# Shaping a nanobody against an Aha1-like domain

The target is an Activator of Hsp90 ATPase homologue 1/2-like C-terminal domain-containing protein from Propionibacteriales.

Target sequence: MDTSPIVHELTLTCTPDHAFEVFTSRIGEWWDPQYSGNPETLTSVTIDPRMRGQITERHSDGSEHDWGEVIAWDPPAKVAFSFTLAQDRTVPSVVRATFVPSDEGTRMTFEHDGWNELNAEARGKFNEWPHLLERFVEATR

Starting nanobody: QLQLVESGGGLVQAGGSMRLSCAASRNIASYGVGWHRQAPGKQRELVAKIGIRSTDYADSVKGRFTISRDNTKNTVYLQMNSLKVEDTAVYYCAAFRFSEIEPYWGQGTQVTVSS

A model of the two together, with the target as the first chain:
């Protein structure tokens, strides 16, 4: 049973403000529908930009599914939200992104954490973050 | 409901090879699929998995086992080479997608590696 954080480090050529905006306000542009409740009907993914703001996927039939809520909102440096996509909603994990200025632009740390004995089995579903993060990087350009 | 049927198990001498198949009752192109094994008296462990864009292996089988899929046959394979006695277990396939919390499981196939 692995409860360690899933961690990815990225070097971005844009400002922390831009990286934060693309990661949050524009998440629906880079999120791949294959990682949603229904790839054929997904119309949007949004993050309400505030503490306790909802992260929501929306579908063409009008249905909505919340993934979680914002638990840290510190633009442009940090966002975190609880996360239940494909998970038991009573034992969420946590997604965190931090953006630090660097000589080349921005150093980003992405973490998918909050694993414990109650939810660790679901951790194995989340080994394709590199694909999603590559789409995010492309959206920053 | 998705049904999974494993096949290809049996008895093999150490050093030998065997290919397991996991046949699905419908299209699984959007599913992640894992092979798990359970030896007597031990907890079930993930051996290999194939996602939409990735593969991953337990350290104990890296370089010896290869997972692959043929979506035209709705089938996932586990090629097991250089088999060791400690590979003896019941092997299960499991499939999941992001619309569902719980994976679907097959009934398992026995692999026995004799020295």
């Amino acid at each position: 049973m692995d409860t360690s954080p899933i961690v990815h480090e990225l070097t971005l050529t844009c400002t922390p403000d831009h990286a934060f905006e693309v990661f949050t306000s524009r998440i629906g542009e880079w999120w791949d529908p294959q990682y949603s409740g229904n790839p054929e009907t997904l119309t949007s993914v949004t993050i309400d930009p505030r503490m306790r703001g909802q992260i929501t996927e929306r579908h063409s039939d009008g249905s909505e599914h919340d993934w979680g809520e914002v638990i840290a909102w510190d633009p442009p440096a940090k966002v975190a939200f609880s996360f239940t996509l494909a998970q038991d909603r009573t034992v969420p994990s946590v997604v965190r992104a931090t953006f630090v200025p660097s000589d080349e632009g921005t150093r980003m740390t992405f973490e998918h954490d909050g694993w414990n004995e109650l939810n660790a089995e679901a951790r194995g579903k989340f080994n394709e973050w590199p694909h999603l993060l590559e789409r995010f990087v492309e959206a920053t350009r | 409901q998705l049904q999974l049927v494993e096949s290809g198990g049996g008895l093999v001498q150490a050093g030998g090879s065997m290919r397991l198949s996991c046949a699905a009752s419908r299209n699984i192109a959007s599913y992640g699929v894992g092979w798990h094994r359970q030896a007597p008296g031990k907890q079930r462990e993930l051996v290999a998995k194939i996602g939409i864009r990735s593969t991953d292996y337990a350290d104990s089988v890296k370089g010896r086992f290869t997972i692959s899929r043929d979506n035209t046959k709705n089938t996932v394979y586990l090629q097991m080479n250089s088999l060791k006695v400690e590979d003896t277990a019941v092997y299960y396939c499991a499939a999941f997608r992001f619309s569902e919390i719980e994976p679907y499981w097959g009934q398992g196939t026995q692999v026995t590696v004799s020295s």

The site centres on three target stretches: Q34 to P39, T84 to R89, and G124 to H131. The nanobody meets them mainly through its CDR2 and CDR3 loops. Numbering is sequential along each chain, without an antibody scheme.

All structures and outcomes here come from computed predictions, not from measurements. Each round mutates the parent sequence, the best nanobody so far, and mutations carry forward only where stated.

## CDR2 and CDR3 across the site

Problem 1: Binder I52 rests against target Q34 and Y35, and its backbone hydrogen-bonds to target E128. What does I52R do?

Solution: Predicted binding is much weaker, and the nanobody cannot be placed reliably. A long, charged side chain probably fits poorly where isoleucine meets an aromatic ring.

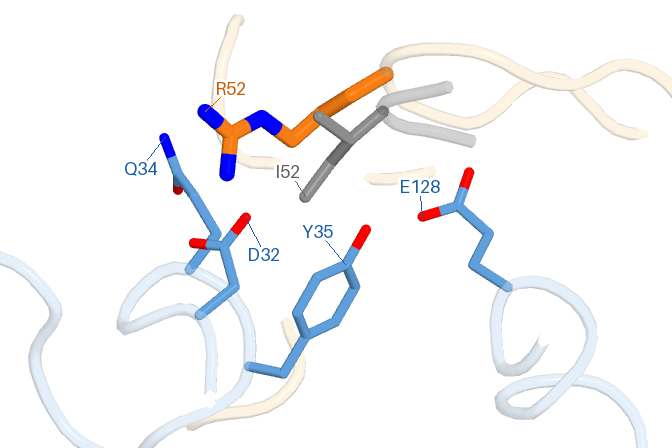
I52R overlaid on the parent's pose near target Q34, Y35 and E128, with the old side chain gray, the new one orange and target residues blue. These views use one predicted model apiece and draw its polar contacts as dashes; the text follows the consensus of the predictions, so the two can differ.

Problem 2: Binder I101 touches target Q87 and hydrogen-bonds through its backbone to target K125, while binder P103 has no lasting contact. What follows from I101N with P103D?

Solution: The pair is predicted to boost binding greatly, and both enter the parent sequence. N101 hydrogen-bonds to the backbone of target T84 and Q87 and lies against R89, while D103 forms a salt bridge with target K125. Either polar match could explain the gain.

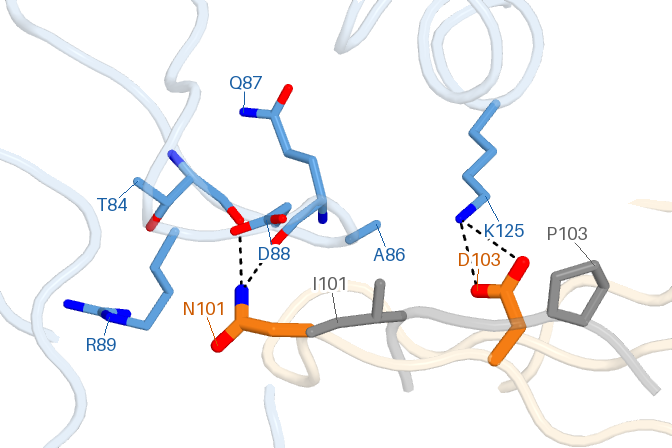
I101N and P103D with target T84, Q87, R89 and K125.

Problem 3: Binder F98 nestles among target Y35, L85, A86 and F126, pairing backbones with A86. How does F98Y fare?

Solution: Predicted binding is stronger, and Y98 is kept. The ring holds most of its contacts and gains a hydrogen bond to the backbone of target K125, presumably through the added hydroxyl.

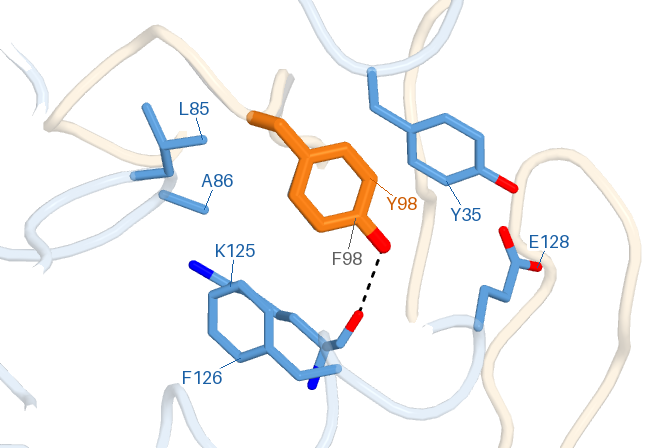
F98Y among target Y35, L85, A86, K125 and F126.

Problem 4: Binder D56 only grazes target N127. Does removing its charge with D56N matter?

Solution: Predicted binding is essentially unchanged. N56 is just as peripheral, which suggests that this charge contributes little.

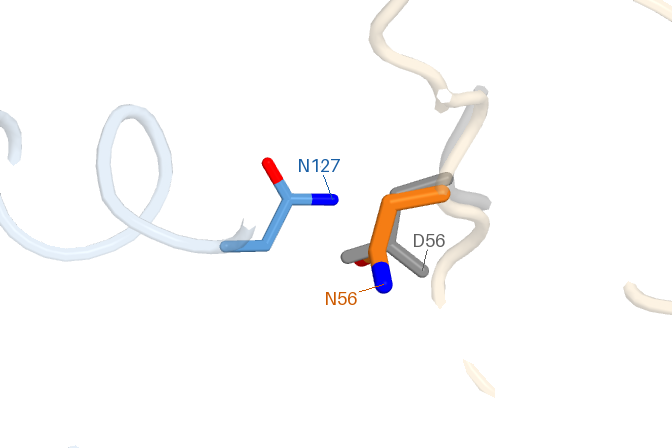
D56N beside target N127.

## The CDR3 loop and its CDR2 neighbours

Problem 5: Binder N101 hydrogen-bonds to target R89 and the backbone of T84 and Q87. What happens with N101P?

Solution: The mutation is predicted to weaken binding. Proline merely brushes target A86 and Q87, and its inability to donate hydrogen bonds is the likely cause.

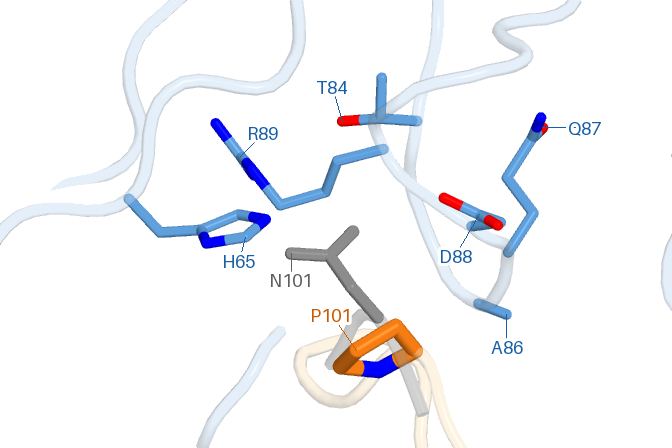
N101P near target T84, A86, Q87 and R89.

Problem 6: Binder E100 shares a backbone hydrogen bond with target A86. What is the effect of E100Y?

Solution: Predicted binding stays about level. Tyrosine reaches target G37 and H65, but other contacts disappear, including a salt bridge from binder R44 to target E121. Gains and losses may cancel.

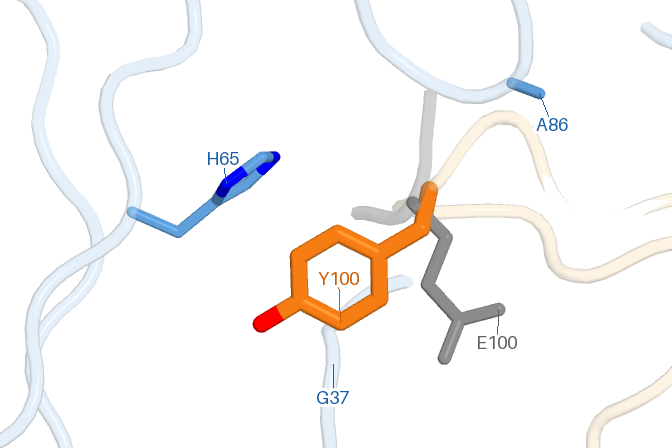
E100Y with target G37, H65 and A86.

Problem 7: Binder R53 forms a salt bridge with target D32 and hydrogen-bonds to E128 and H131, while binder Y98 bonds to the backbone of target K125. What do R53P and Y98F do together?

Solution: They are predicted to diminish binding sharply. P53 only skims target Y35 and E128, and F98 loses the K125 bond. Undoing round 3 probably explains part of the drop, and the lost arginine contacts the rest.

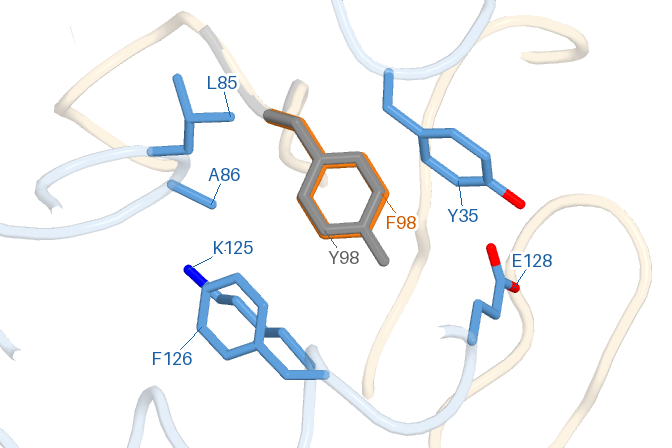
Y98F among target Y35, L85, K125 and F126.

Problem 8: Binder K49 lies against target G124 and K125 and hydrogen-bonds to N127, while binder D103 pairs with the charge of target K125. How does K49D with D103W fare?

Solution: Predicted binding is far weaker, with no trustworthy placement of the nanobody. Tryptophan cannot keep the salt bridge, and aspartate shortens residue 49 and reverses its charge. Either could be responsible.

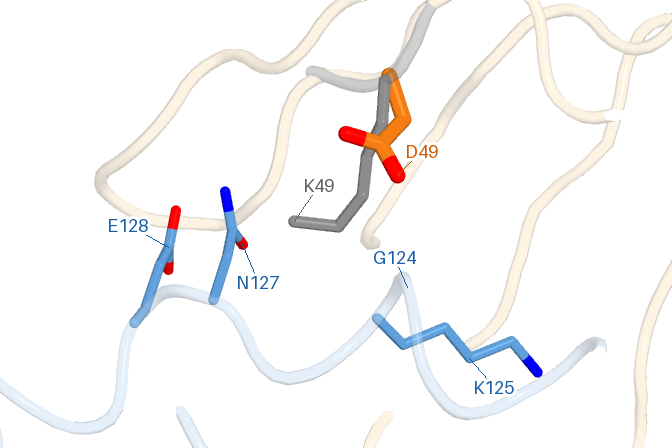
K49D overlaid on the parent's pose near target G124, K125 and N127.

Problem 9: Binder N101 engages target R89 and the backbone of T84 and Q87. What does the similarly sized side chain of N101L do?

Solution: Leucine is predicted to weaken binding. It still touches target R89, but the hydrogen bonds vanish, as does the one between binder E100 and target A86. This spot appears to need polarity as well as shape.

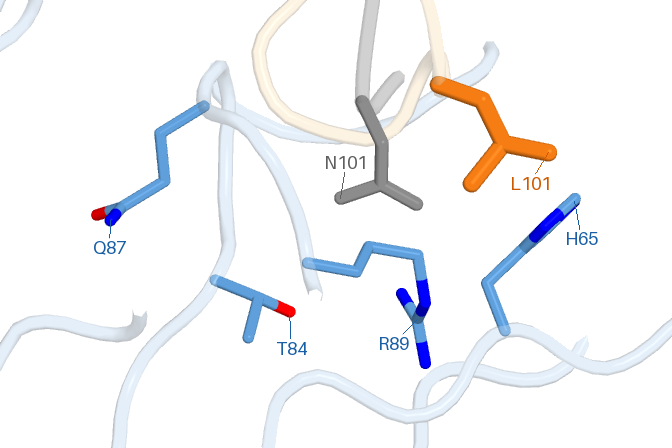
N101L near target T84, Q87 and R89.

Problem 10: Binder S99 touches target S36 and hydrogen-bonds to the backbone of G37, while binder N101 holds target T84, Q87 and R89. What if S99T accompanies N101L?

Solution: Predicted binding is much weaker. T99 keeps its hydrogen bond and adds packing against target G37 and L85, while L101 hardly reaches the target. The drop exceeds that of N101L alone, so threonine seems to add a cost here, though its own contacts do not show why.

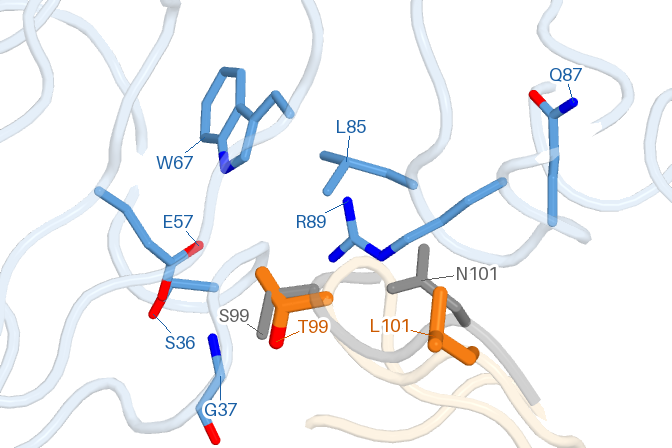
S99T and N101L with target S36, G37, L85, Q87 and R89.

## Around target K125 and A86

Problem 11: Binder G51 has only glancing contact with target E128. What comes of adding a side chain with G51L?

Solution: The mutation is predicted to strengthen binding, and L51 joins the parent sequence. Leucine settles against target K125 and E128, probably filling space that glycine leaves empty. Nearby, binder K49 trades its packing for a hydrogen bond to the backbone of target G124.

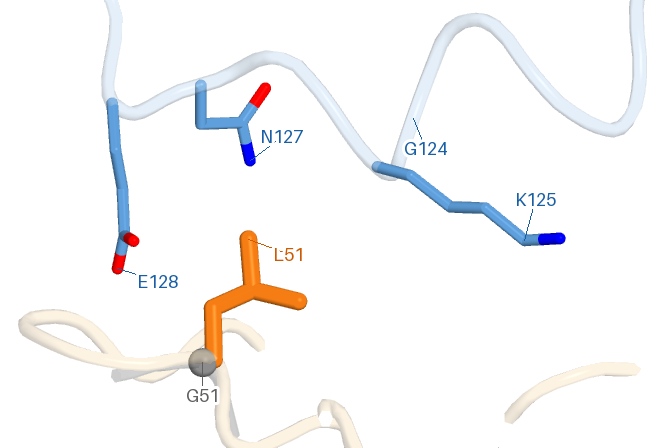
G51L with target G124, K125, N127 and E128.

Problem 12: Binder F96 sits against target A86 and K125. How does F96Y fare?

Solution: Predicted binding is weaker. Y96 keeps the same partners, but binder L51 loses touch with target K125. The hydroxyl gains no hydrogen bond to the target and may disturb the neighbouring packing.

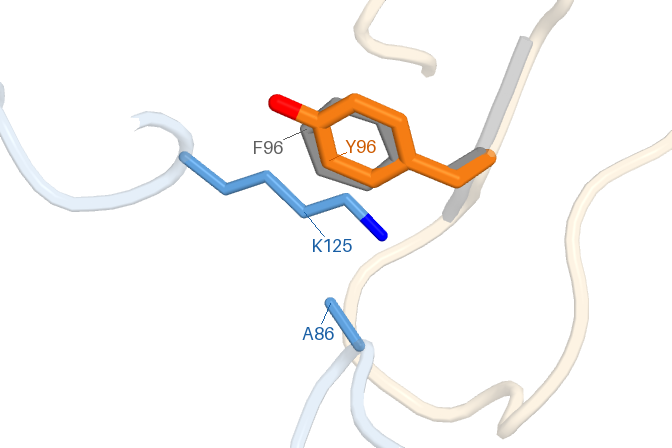
F96Y beside target A86 and K125.

Problem 13: Binder N101 still bonds to the backbone of target T84 and Q87. What does N101P do with L51 present?

Solution: Proline is again predicted to diminish binding. Those bonds give way to faint contact with target A86 and Q87, and binder E100 loses its backbone link to A86. The need for an amide seems to persist.

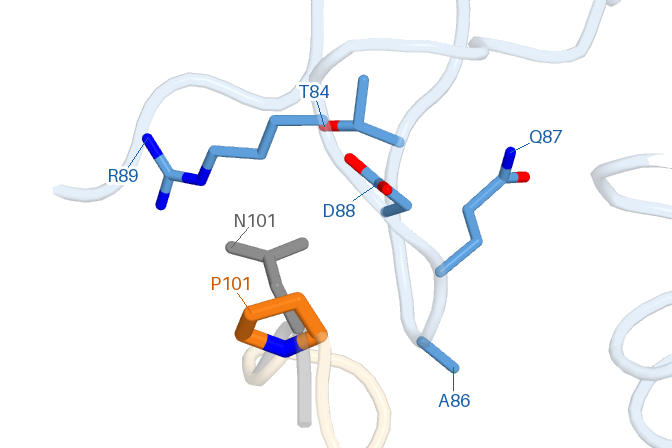
N101P with target T84, A86, Q87 and R89.

Problem 14: Binder L51 leans on target K125 and E128. What happens with the polar mutation L51N?

Solution: Predicted binding is weaker. Asparagine hydrogen-bonds to target N127 and the backbone of G124 but gives up leucine's packing. Nonpolar bulk appears more valuable here, even beside charged residues, whose side chains also have hydrocarbon stretches.

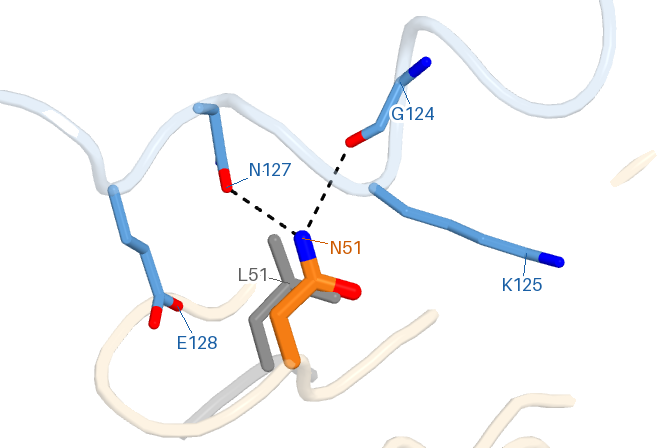
L51N with target G124, K125, N127 and E128.

## Along target E128 and the Y35 loop

Problem 15: Binder K49 hydrogen-bonds to the backbone of target G124, and binder S54 bonds to target E128 through both side chain and backbone. What follows from K49T with S54E?

Solution: The pair is predicted to weaken binding greatly. T49 makes no lasting contact, and E54 loses the side-chain bond while placing a negative charge beside target E128. Repulsion is plausible, but neither mutation is tested alone.

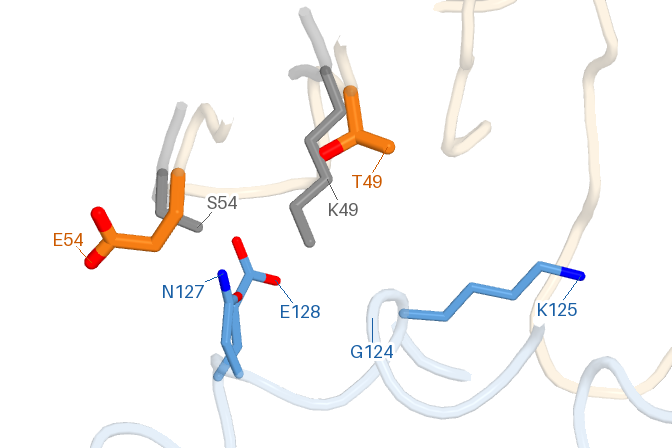
S54E and K49T near target G124, N127 and E128.

Problem 16: Binder R97 touches target G37 and hydrogen-bonds to its backbone. What does R97L change?

Solution: Predicted binding holds about steady. Leucine keeps the contact without the hydrogen bond, suggesting that the bond and the charge are dispensable.

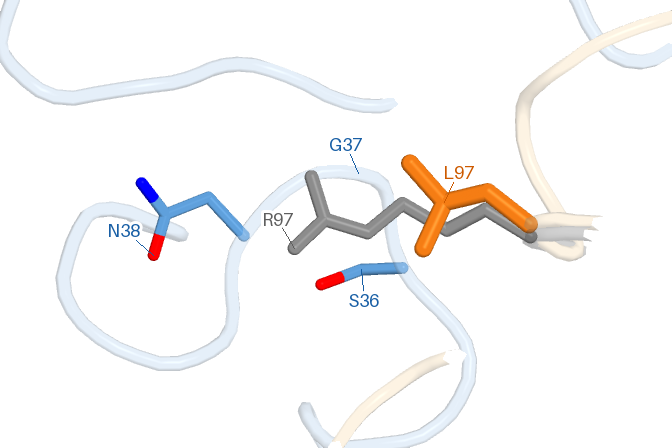
R97L beside target S36, G37 and N38.

Problem 17: Binder Y98 contacts target Y35, K125 and F126 and hydrogen-bonds to the backbone of A86 and K125. How does Y98P fare?

Solution: Predicted binding is far weaker. Proline keeps the A86 bond and touches target Y35 and L85, but no longer reaches K125 or F126. The aromatic side chain likely matters because it spans these separate loops.

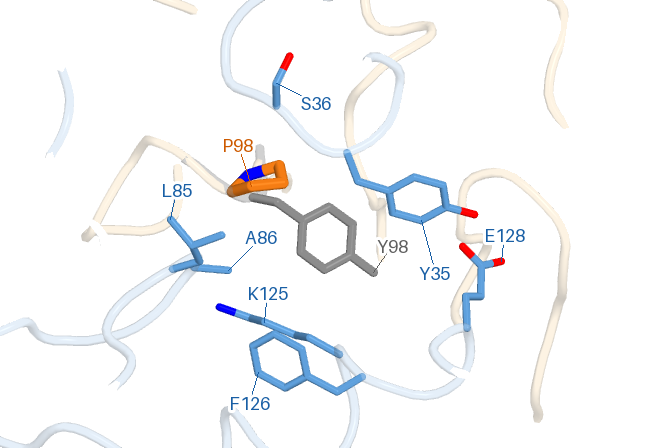
Y98P among target Y35, L85, A86, K125 and F126.

Problem 18: Binder R53 lies along target E128 and H131, bonding to the former through its backbone and the latter through its side chain. What is the effect of R53K?

Solution: There is little change in predicted binding. Lysine loses the H131 hydrogen bond but preserves the packing and backbone bond, which may be what matters most here.

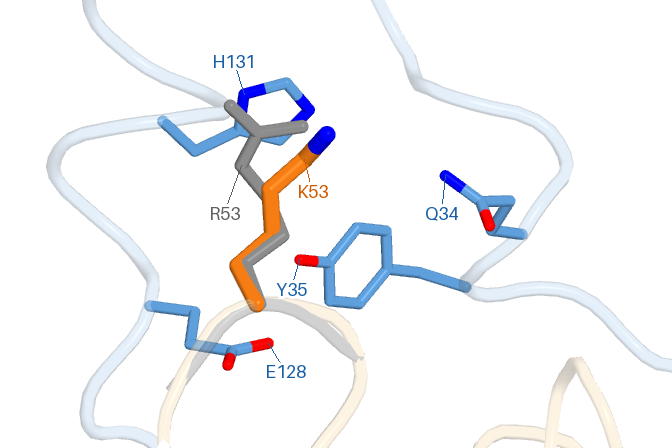
R53K near target Y35, E128 and H131.

## The whole interface

The best design carries G51L, F98Y, I101N and P103D, and its predicted binding is much stronger than that of the starting nanobody.

Final sequence: QLQLVESGGGLVQAGGSMRLSCAASRNIASYGVGWHRQAPGKQRELVAKILIRSTDYADSVKGRFTISRDNTKNTVYLQMNSLKVEDTAVYYCAAFRYSENEDYWGQGTQVTVSS

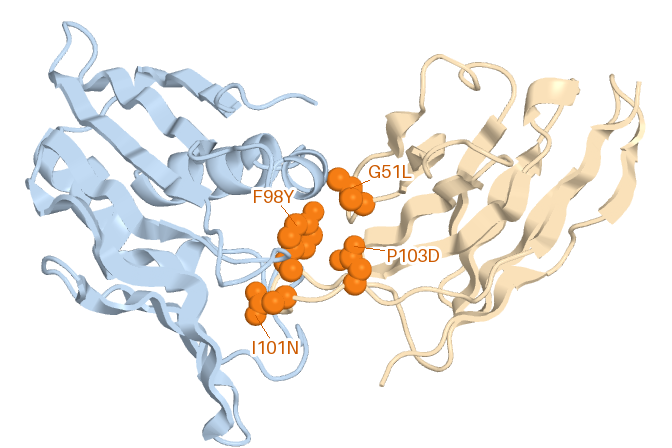
The final complex, with the target pale blue, the binder pale orange and side chains that differ from the start as orange spheres.

In CDR3, the predictions favor tyrosine at binder position 98, spanning target Y35 and F126 and bonding to the backbone of K125. They also favor asparagine at 101 for the backbone of target T84 and Q87, phenylalanine at 96, and probably a small serine at 99. An acid at 103 suits target K125, although its separate contribution is untested.

In CDR2, they favor nonpolar side chains at 51 and 52 and a long one, arginine or lysine, at 53. Keeping binder K49 and S54 looks prudent, on the evidence of paired mutations only. Positions 56, 97 and 100 each tolerate the substitution tried.

The predictions argue against proline at 98, 101 and probably 53, arginine at 52, tyrosine at 96, and possibly an acid facing target E128. Above all, they favor matching chemistry to the local surface: leucine over asparagine at 51, where there is room to pack, and asparagine over leucine at 101, where the target backbone offers hydrogen bonds.